Designing a nanobody against an ArsR family regulator

The site on this ArsR family transcriptional regulator from Comamonadaceae posed a mixed chemical problem. Nonpolar side chains from its helices and a proline-containing loop lay beside a cluster of aspartates, so a binder had to cover a greasy surface while leaving those charges with partners or access to water.

The target sequence was: MEPALSDALAGHDSTGRTSRTSPIPLNVAAGFLQAMASPVRLRVIAALRGQEKNVSQLLAEIPSSQPNMSQHLAMLHKAGIVKRRRQGASMYYSIADGDAGDMCLGVCAQIF

The starting nanobody was: EVQLVESGGGLVQAGGSLRLSCVASGIDVGKSILAWYRQPPGNERDWVATIFGELTFYADSVKGRFTVSRDNAKNTLYLQMNSLEPEDTATYYCWDRRTQIWGQGTLVTVSS

Predicted complex (target, then binder):
């Protein structure tokens, strides 16, 4: 990578760090995007927009096994993108009410 | 109004440990993407660590020595700093991504 291009891509490294400096290092941004980087996880996010669903409801819409779906939901939950609520024997998921969830919805609005 | 207040800085011998605190008001630490930055004397402000959800990210220079965490009940972000080196001498700031608000900073001096 050319040094000038590297500097442009790493705008968060601007030398005059102040309250106006670049907000997020590229590795953090990449980590957030990687939490979403799965066709199954993107379908889960789309299915959860504006509503909550349990694992059985998600599997009805999204081809996957229950262990795979549970693992994808755990990854989204660990990244703060989804939240969960127990109701009886079922765990219900929805888009998290916070910064990571809002950023995820913003990205998905451009895709879906 | 959003406020971030750092504390816990001080003078410490090389090899020692400190824990910094950042008490937040006006935001919910548990729903936020939060970071620590540091500004060495006479130098630019550098990224140190970020937390969102359960995910944590670290600058290479501190990885394995520093741990970012939070206590949602106390609405507080922490930075545990172990195996401190003179090069860790800096003013440490916490930062909230959504509001782009900085704390006032807390000075850490590591003597050889």
């Amino acid at each position: 990578m050319e040094p000038a291009l590297s500097d442009a891509l790493a705008g968060h490294d601007s030398t005059g760090r102040t309250s106006r400096t670049s907000p997020i290092p590229l590795n953090v941004a990449a980590g957030f995007l990687q939490a979403m980087a799965s066709p199954v996880r993107l379908r889960v996010i789309a299915a959860l927009r504006g509503q909550e669903k349990n694992v059985s409801q998600l599997l009805a819409e999204i081809p996957s096994s229950q262990p795979n779906m549970s693992q994808h939901l755990a990854m989204l939950h660990k990244a703060g993108i989804v939240k969960r609520r127990r109701q009886g024997a079922s765990m219900y998921y929805s888009i998290a009410d916070g910064d990571a969830g809002d950023m995820c919805l913003g990205v998905c609005a451009q895709i879906f | 109004e959003v406020q971030l207040v750092e504390s816990g800085g001080g003078l410490v011998q090389a090899g020692g440990s400190l824990r910094l605190s950042c008490v937040a008001s006006g935001i919910d630490v548990g729903k936020s993407i939060l970071a620590w930055y540091r500004q060495p004397p006479g130098n630019e402000r550098d990224w140190v660590a970020t937390i969102f959800g359960e995910l944590t990210f670290y600058a290479d220079s501190v990885k394995g020595r520093f741990t970012v965490s939070r206590d949602n009940a106390k609405n507080t972000l922490y930075l545990q700093m172990n195996s401190l080196e003179p090069e860790d001498t800096a003013t440490y700031y916490c930062w909230d991504r959504r509001t782009q608000i900085w704390g006032q900073g807390t000075l850490v001096t590591v003597s050889s």

All structures were computed, and effects on binding were judged by a model's scoring of the interface rather than by experiment. Residues were numbered sequentially along each chain, without an antibody numbering scheme. Each mutant was made from and compared with the reference, the best design up to that point.

The first mutant changed I to A at position 33, in CDR1, where isoleucine rested against target D99 and A100. Predicted binding was weaker. Alanine made a backbone hydrogen bond to D99 but lost A100, and binder F52 traded target V28 and A79 for A100 and M103. The larger side chain had probably helped organize the neighboring packing.

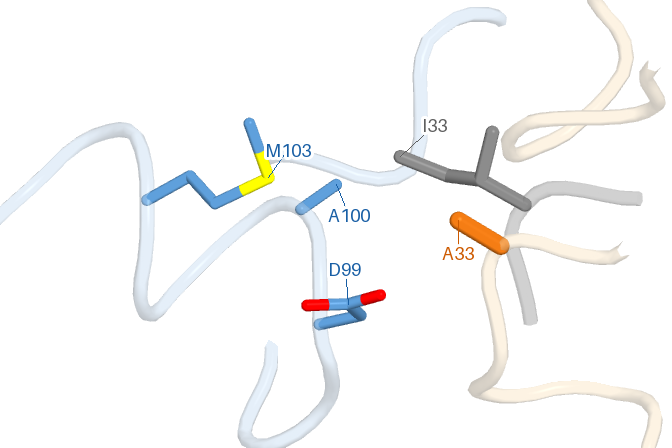
I to A at position 33, with the old side chain gray, the new one orange, and target D99, A100 and M103 blue. Throughout, dashed lines are the polar contacts of just the one model drawn; a bond that most other predictions lack is treated as absent in the text.

Changing G to S at position 30 altered a CDR1 residue that had no persistent contact with the target. Predicted affinity was essentially unchanged. Serine also stayed clear of the target, which likely explained the indifference.

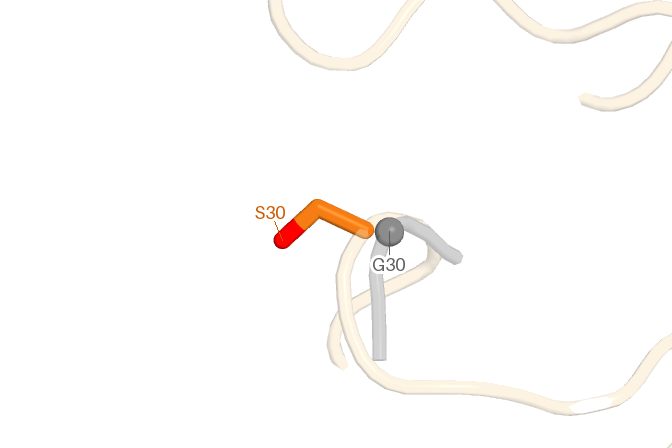
G to S at position 30, with no target residue near enough to draw.

Two CDR3 mutations came together, W to I at position 95 and R to N at position 98. Tryptophan had lain against target P23 and I24, while arginine formed salt bridges with target D99 and D102 and a hydrogen bond to the G98 backbone. The pair was predicted to diminish binding greatly. The model could not place this mutant reliably. Losing both a broad ring and a complementary charge was a plausible cause, but their effects could not be separated.

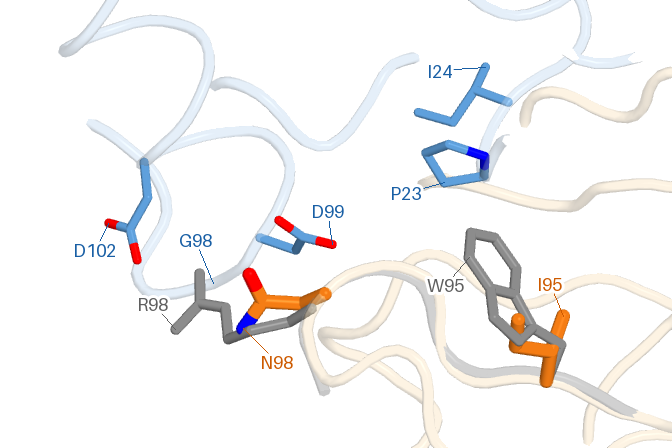
W to I at position 95 and R to N at position 98, overlaid on the reference pose beside target P23, I24, D99 and D102.

Another mutant combined K to S at position 31 with F to D at position 52, in CDR2. Lysine had paired with target D97, and phenylalanine sat among target V28, F32 and A79. This mutant was far inferior by the score, and no dependable binding arrangement emerged. Burying a carboxylate among nonpolar groups would be costly, although the missing salt bridge may also have mattered.

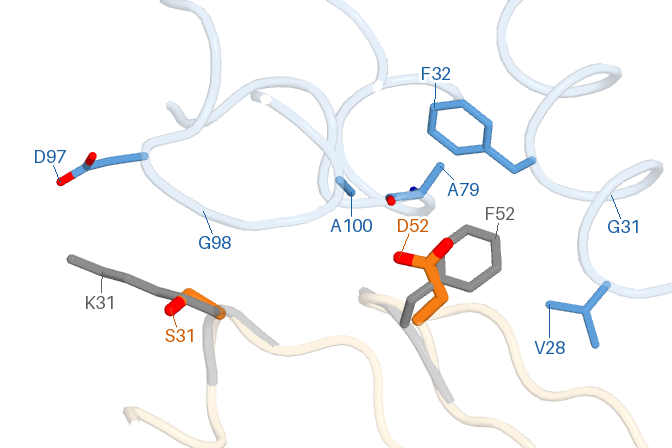
K to S at position 31 and F to D at position 52, overlaid on the reference pose near target V28, F32, A79 and D97.

Next, I to A at position 33 accompanied R to W at position 97. Isoleucine had touched target D99 and A100, while arginine lay against target I24 and M103 and formed a salt bridge with D99. Predicted affinity was lower. Tryptophan touched the same residues without pairing charges, and the binder shifted, bringing its D96 near target D99. Repulsion may have contributed, but the alanine had already been unfavorable alone.

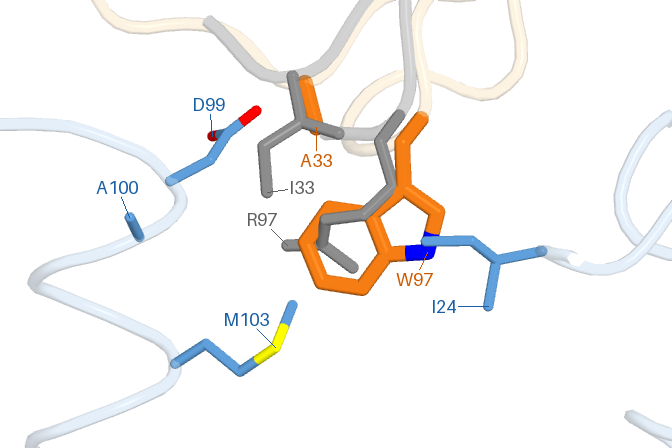
I to A at position 33 and R to W at position 97, with target I24, D99, A100 and M103.

In CDR2, F to H at position 57 replaced a ring that covered target V28 and G31. The mutation was predicted to weaken binding. Histidine retained only G31, and as the binder moved, its W47 lost target P25 and V28 and its Y37 lost a hydrogen bond to target P23. A smaller, more polar ring apparently suited this helix surface less well.

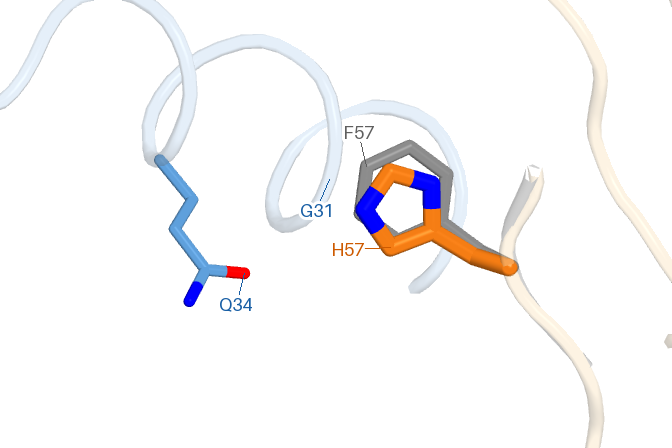
F to H at position 57, with the old binder overlaid on the new pose beside target G31 and Q34.

The mutation T to G at position 50 removed a CDR2 side chain that pressed against target V28. Predicted binding was stronger, and this mutant became the reference. Glycine only grazed V28, and no new contact explained the gain. Removing a branched side chain may have eased crowding or freed the backbone.

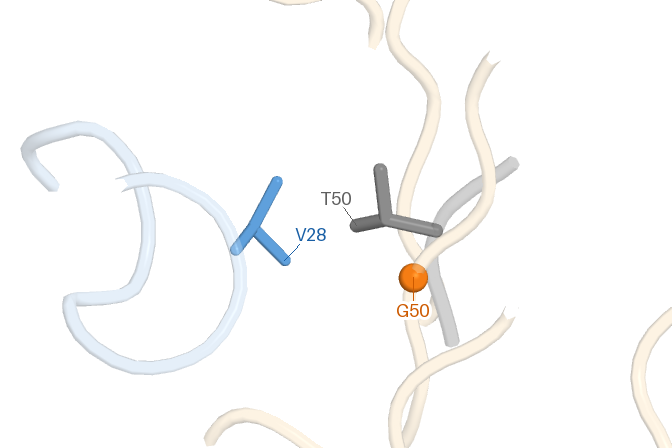
T to G at position 50, beside target V28.

On that background, S to R at position 32 was paired with F to M at position 52. Serine had only brushed target D99, whereas phenylalanine contacted target V28, F32 and A79. The pair was predicted to boost binding, and both mutations joined G50 in the reference. Arginine still made little contact with D99, but methionine kept the ring's partners and added target A100. Binder I33 also gained target M103 and a backbone hydrogen bond to D99, and binder F57 reached target N27. A flexible chain may have fitted the nonpolar patch better, and added positive charge may have suited the nearby aspartates, but neither mutation was tested alone.

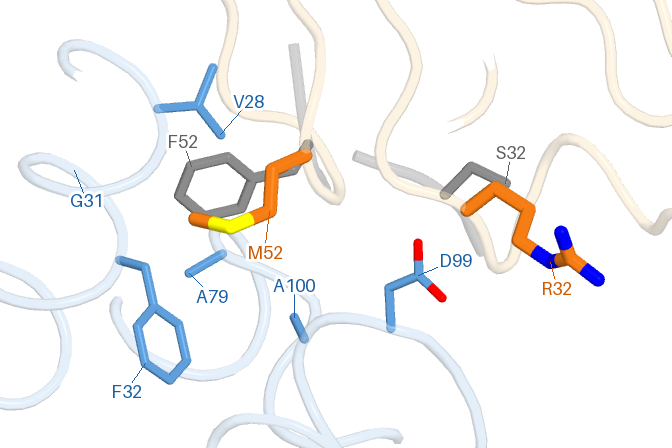
S to R at position 32 and F to M at position 52, with target V28, F32, A79, D99 and A100.

Substituting F to Y at position 57 added a hydroxyl to the ring that now met target N27, V28 and G31. The mutant was comparable by the score and was not carried forward. Tyrosine preserved these contacts, suggesting that its six-membered ring supplied the surface that histidine had lacked.

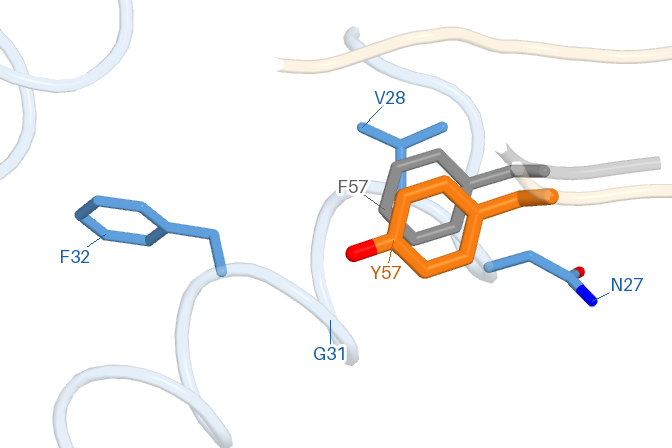
F to Y at position 57, with target N27, V28, G31 and F32.

The combination of I to A at position 33 and R to W at position 97 was then made in the updated reference. Here both original residues touched target D99 and M103, and arginine also reached I24. Predicted binding was again weaker. The binder shifted, alanine fell short of M103, and tryptophan kept the packing but not the salt bridge. The intervening mutations evidently had not made this pair acceptable.

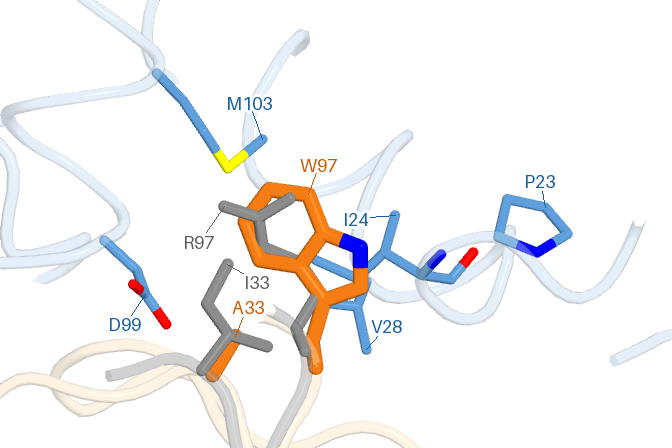
I to A at position 33 and R to W at position 97, with target P23, I24, V28, D99 and M103.

A further mutant carried M to W at position 52 and A to Y at position 59. Methionine had nestled among target V28, F32, A79 and A100, while alanine had no regular partner. Predicted affinity was much lower. The binder's placement became uncertain, so no new contacts could be assigned. Tryptophan may have been too bulky for the patch, though an effect of the tyrosine could not be excluded.

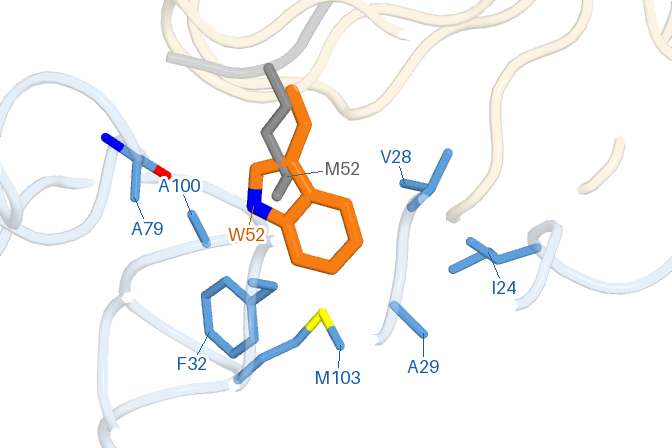
M to W at position 52, with target V28, F32, A79, A100 and M103.

The mutation V to I at position 29 enlarged a CDR1 residue that made no lasting contact with the target. Predicted binding stayed about level, and the reference was retained. Isoleucine likewise found no partner, and a new contact between binder K31 and target G98 seemed to count for little.

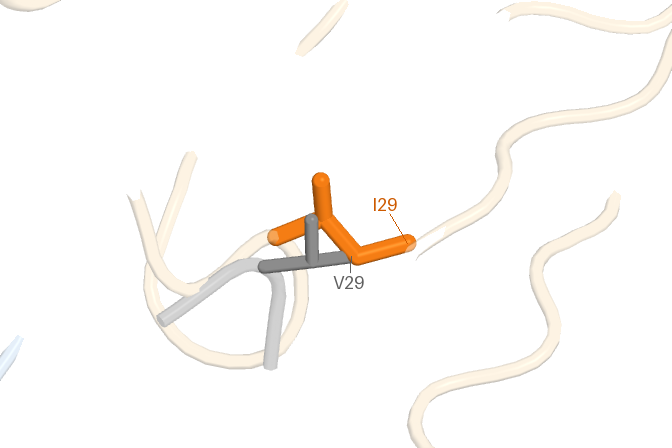
V to I at position 29, with no target residue close enough to show.

Next came L to Q at position 55 with R to T at position 97. Leucine had leaned on target K78 and A79, and arginine on target I24 and M103 while pairing with D99. Predicted affinity hardly changed, and neither mutation was kept. Glutamine held the leucine's contacts and added a hydrogen bond between its backbone and that of K78. In a shifted pose, threonine met target P23 and I24, and binder Q100 also reached P23. The lost salt bridge was therefore either dispensable or offset by these gains.

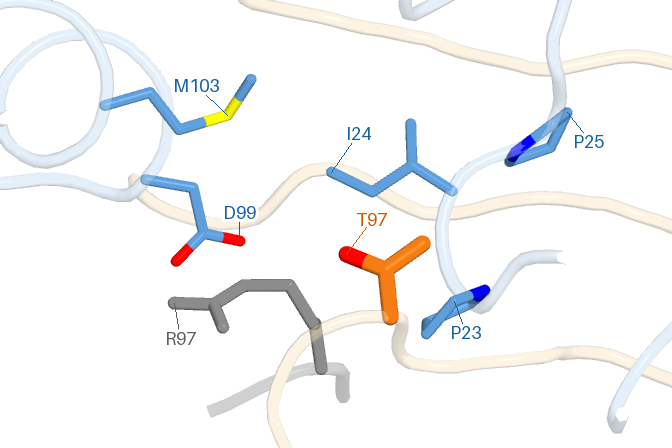
R to T at position 97, with target P23, I24, P25, D99 and M103.

The single mutation M to Y at position 52 replaced the side chain lying against target V28, F32, A79 and A100. It was predicted to weaken binding sharply, and the model found no trustworthy placement. Because phenylalanine had been accommodated earlier, the ring alone was an unlikely explanation. The hydroxyl probably added length and polarity where neither fitted.

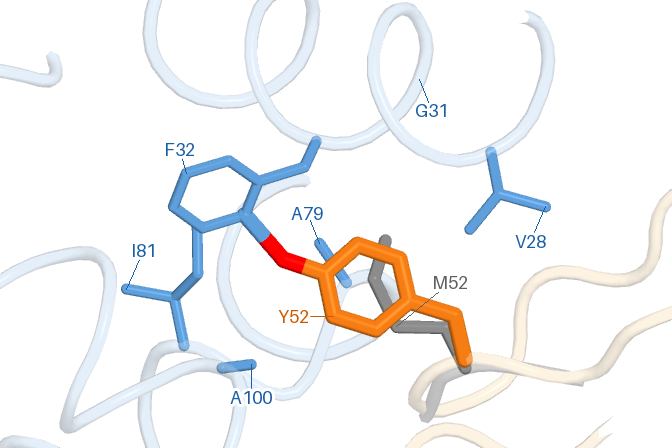
M to Y at position 52, with target V28, F32, A79, I81 and A100.

Changing W to F at position 95 reduced the CDR3 ring that, in this reference, lay along target S22 and P25. The mutant was inferior by the score. Phenylalanine only skimmed target S22 and P23, and binder R97 lost target M103. The broader indole seemed better able to span the target loop.

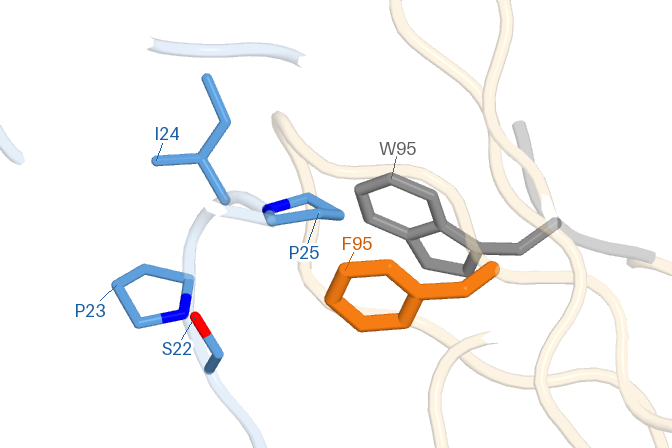
W to F at position 95, with target S22, P23, I24 and P25.

With M to I at position 52, another nonpolar residue replaced the one contacting target V28, F32, A79 and A100. Predicted affinity was lower. Isoleucine kept all but A79, and binder R97 lost target M103. Nonpolar character alone was apparently insufficient, since the shorter, branched chain lacked methionine's reach.

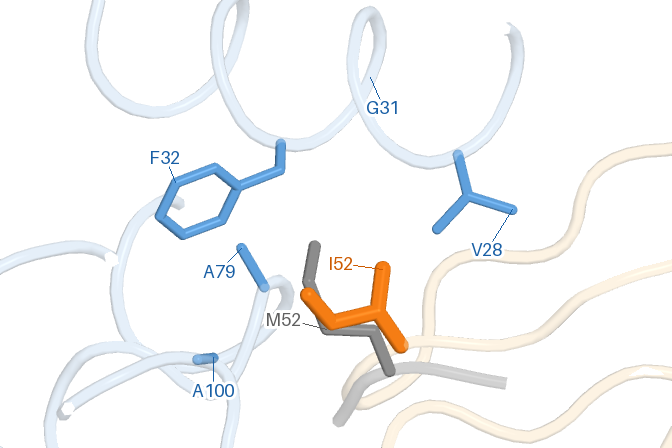
M to I at position 52, with target V28, F32, A79 and A100.

Another pairing joined I to Y at position 33 with R to T at position 97. Both original residues had engaged target D99 and M103, and arginine also touched I24. Predicted binding was far weaker. Tyrosine kept the backbone hydrogen bond to D99 but lay against target I24 and V28, while threonine scarcely reached I24. The binder shifted, and its M52, W95 and R98 lost packing against target V28, P25 and D99, respectively. Because threonine had been tolerated alongside Q55, the bulky tyrosine was the likelier cause, although it was never tested alone.

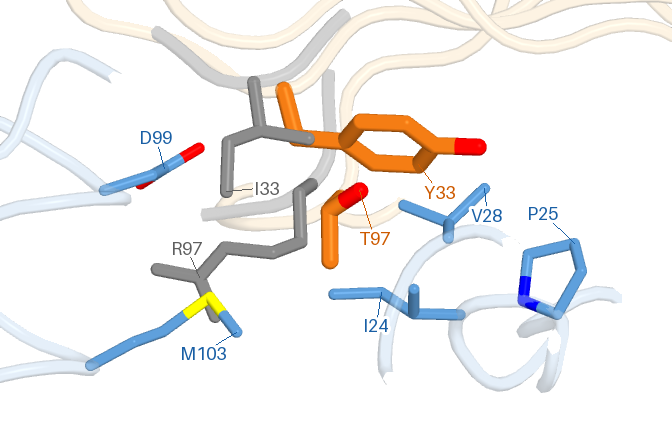
I to Y at position 33 and R to T at position 97, with target I24, P25, V28, D99 and M103.

The best design overall carried S to R at position 32, T to G at position 50 and F to M at position 52. It was far superior to the start by the score, and its interface was modelled with confidence.

Its sequence was: EVQLVESGGGLVQAGGSLRLSCVASGIDVGKRILAWYRQPPGNERDWVAGIMGELTFYADSVKGRFTVSRDNAKNTLYLQMNSLEPEDTATYYCWDRRTQIWGQGTLVTVSS

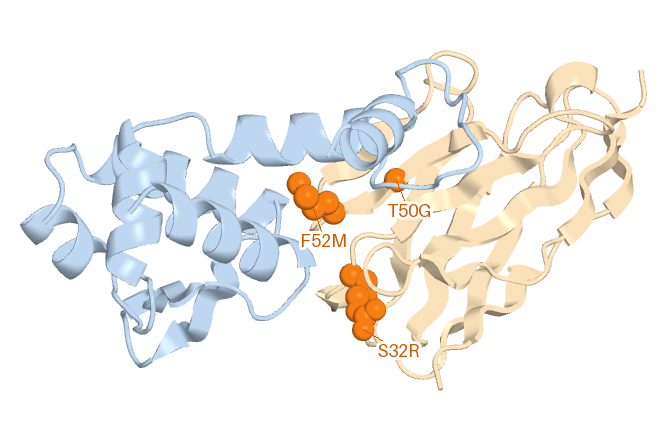
The whole final complex, with the target pale blue, the binder pale orange and the side chains that differ from the start as orange spheres.

Taken together, the predictions favored closely fitted nonpolar packing bordered by positive charge. Against target V28, F32, A79 and A100, they favored flexible methionine at binder position 52, in company with G50 and R32. They preferred isoleucine at binder position 33, phenylalanine or tyrosine at 57, and tryptophan at 95 against the target loop. Binder W47 covered target P25 and N27, and binder E54 and L55 met target K78. Binder K31, R97 and R98 paired with the target's acidic cluster of D97, D99 and D102, although R97 was replaceable in one combination and none of these charges was tested alone. The choices to avoid, by these predictions, were charged, hydroxyl-bearing, oversized or branched residues at binder position 52, alanine and probably tyrosine at 33, histidine at 57, and a smaller side chain at 95.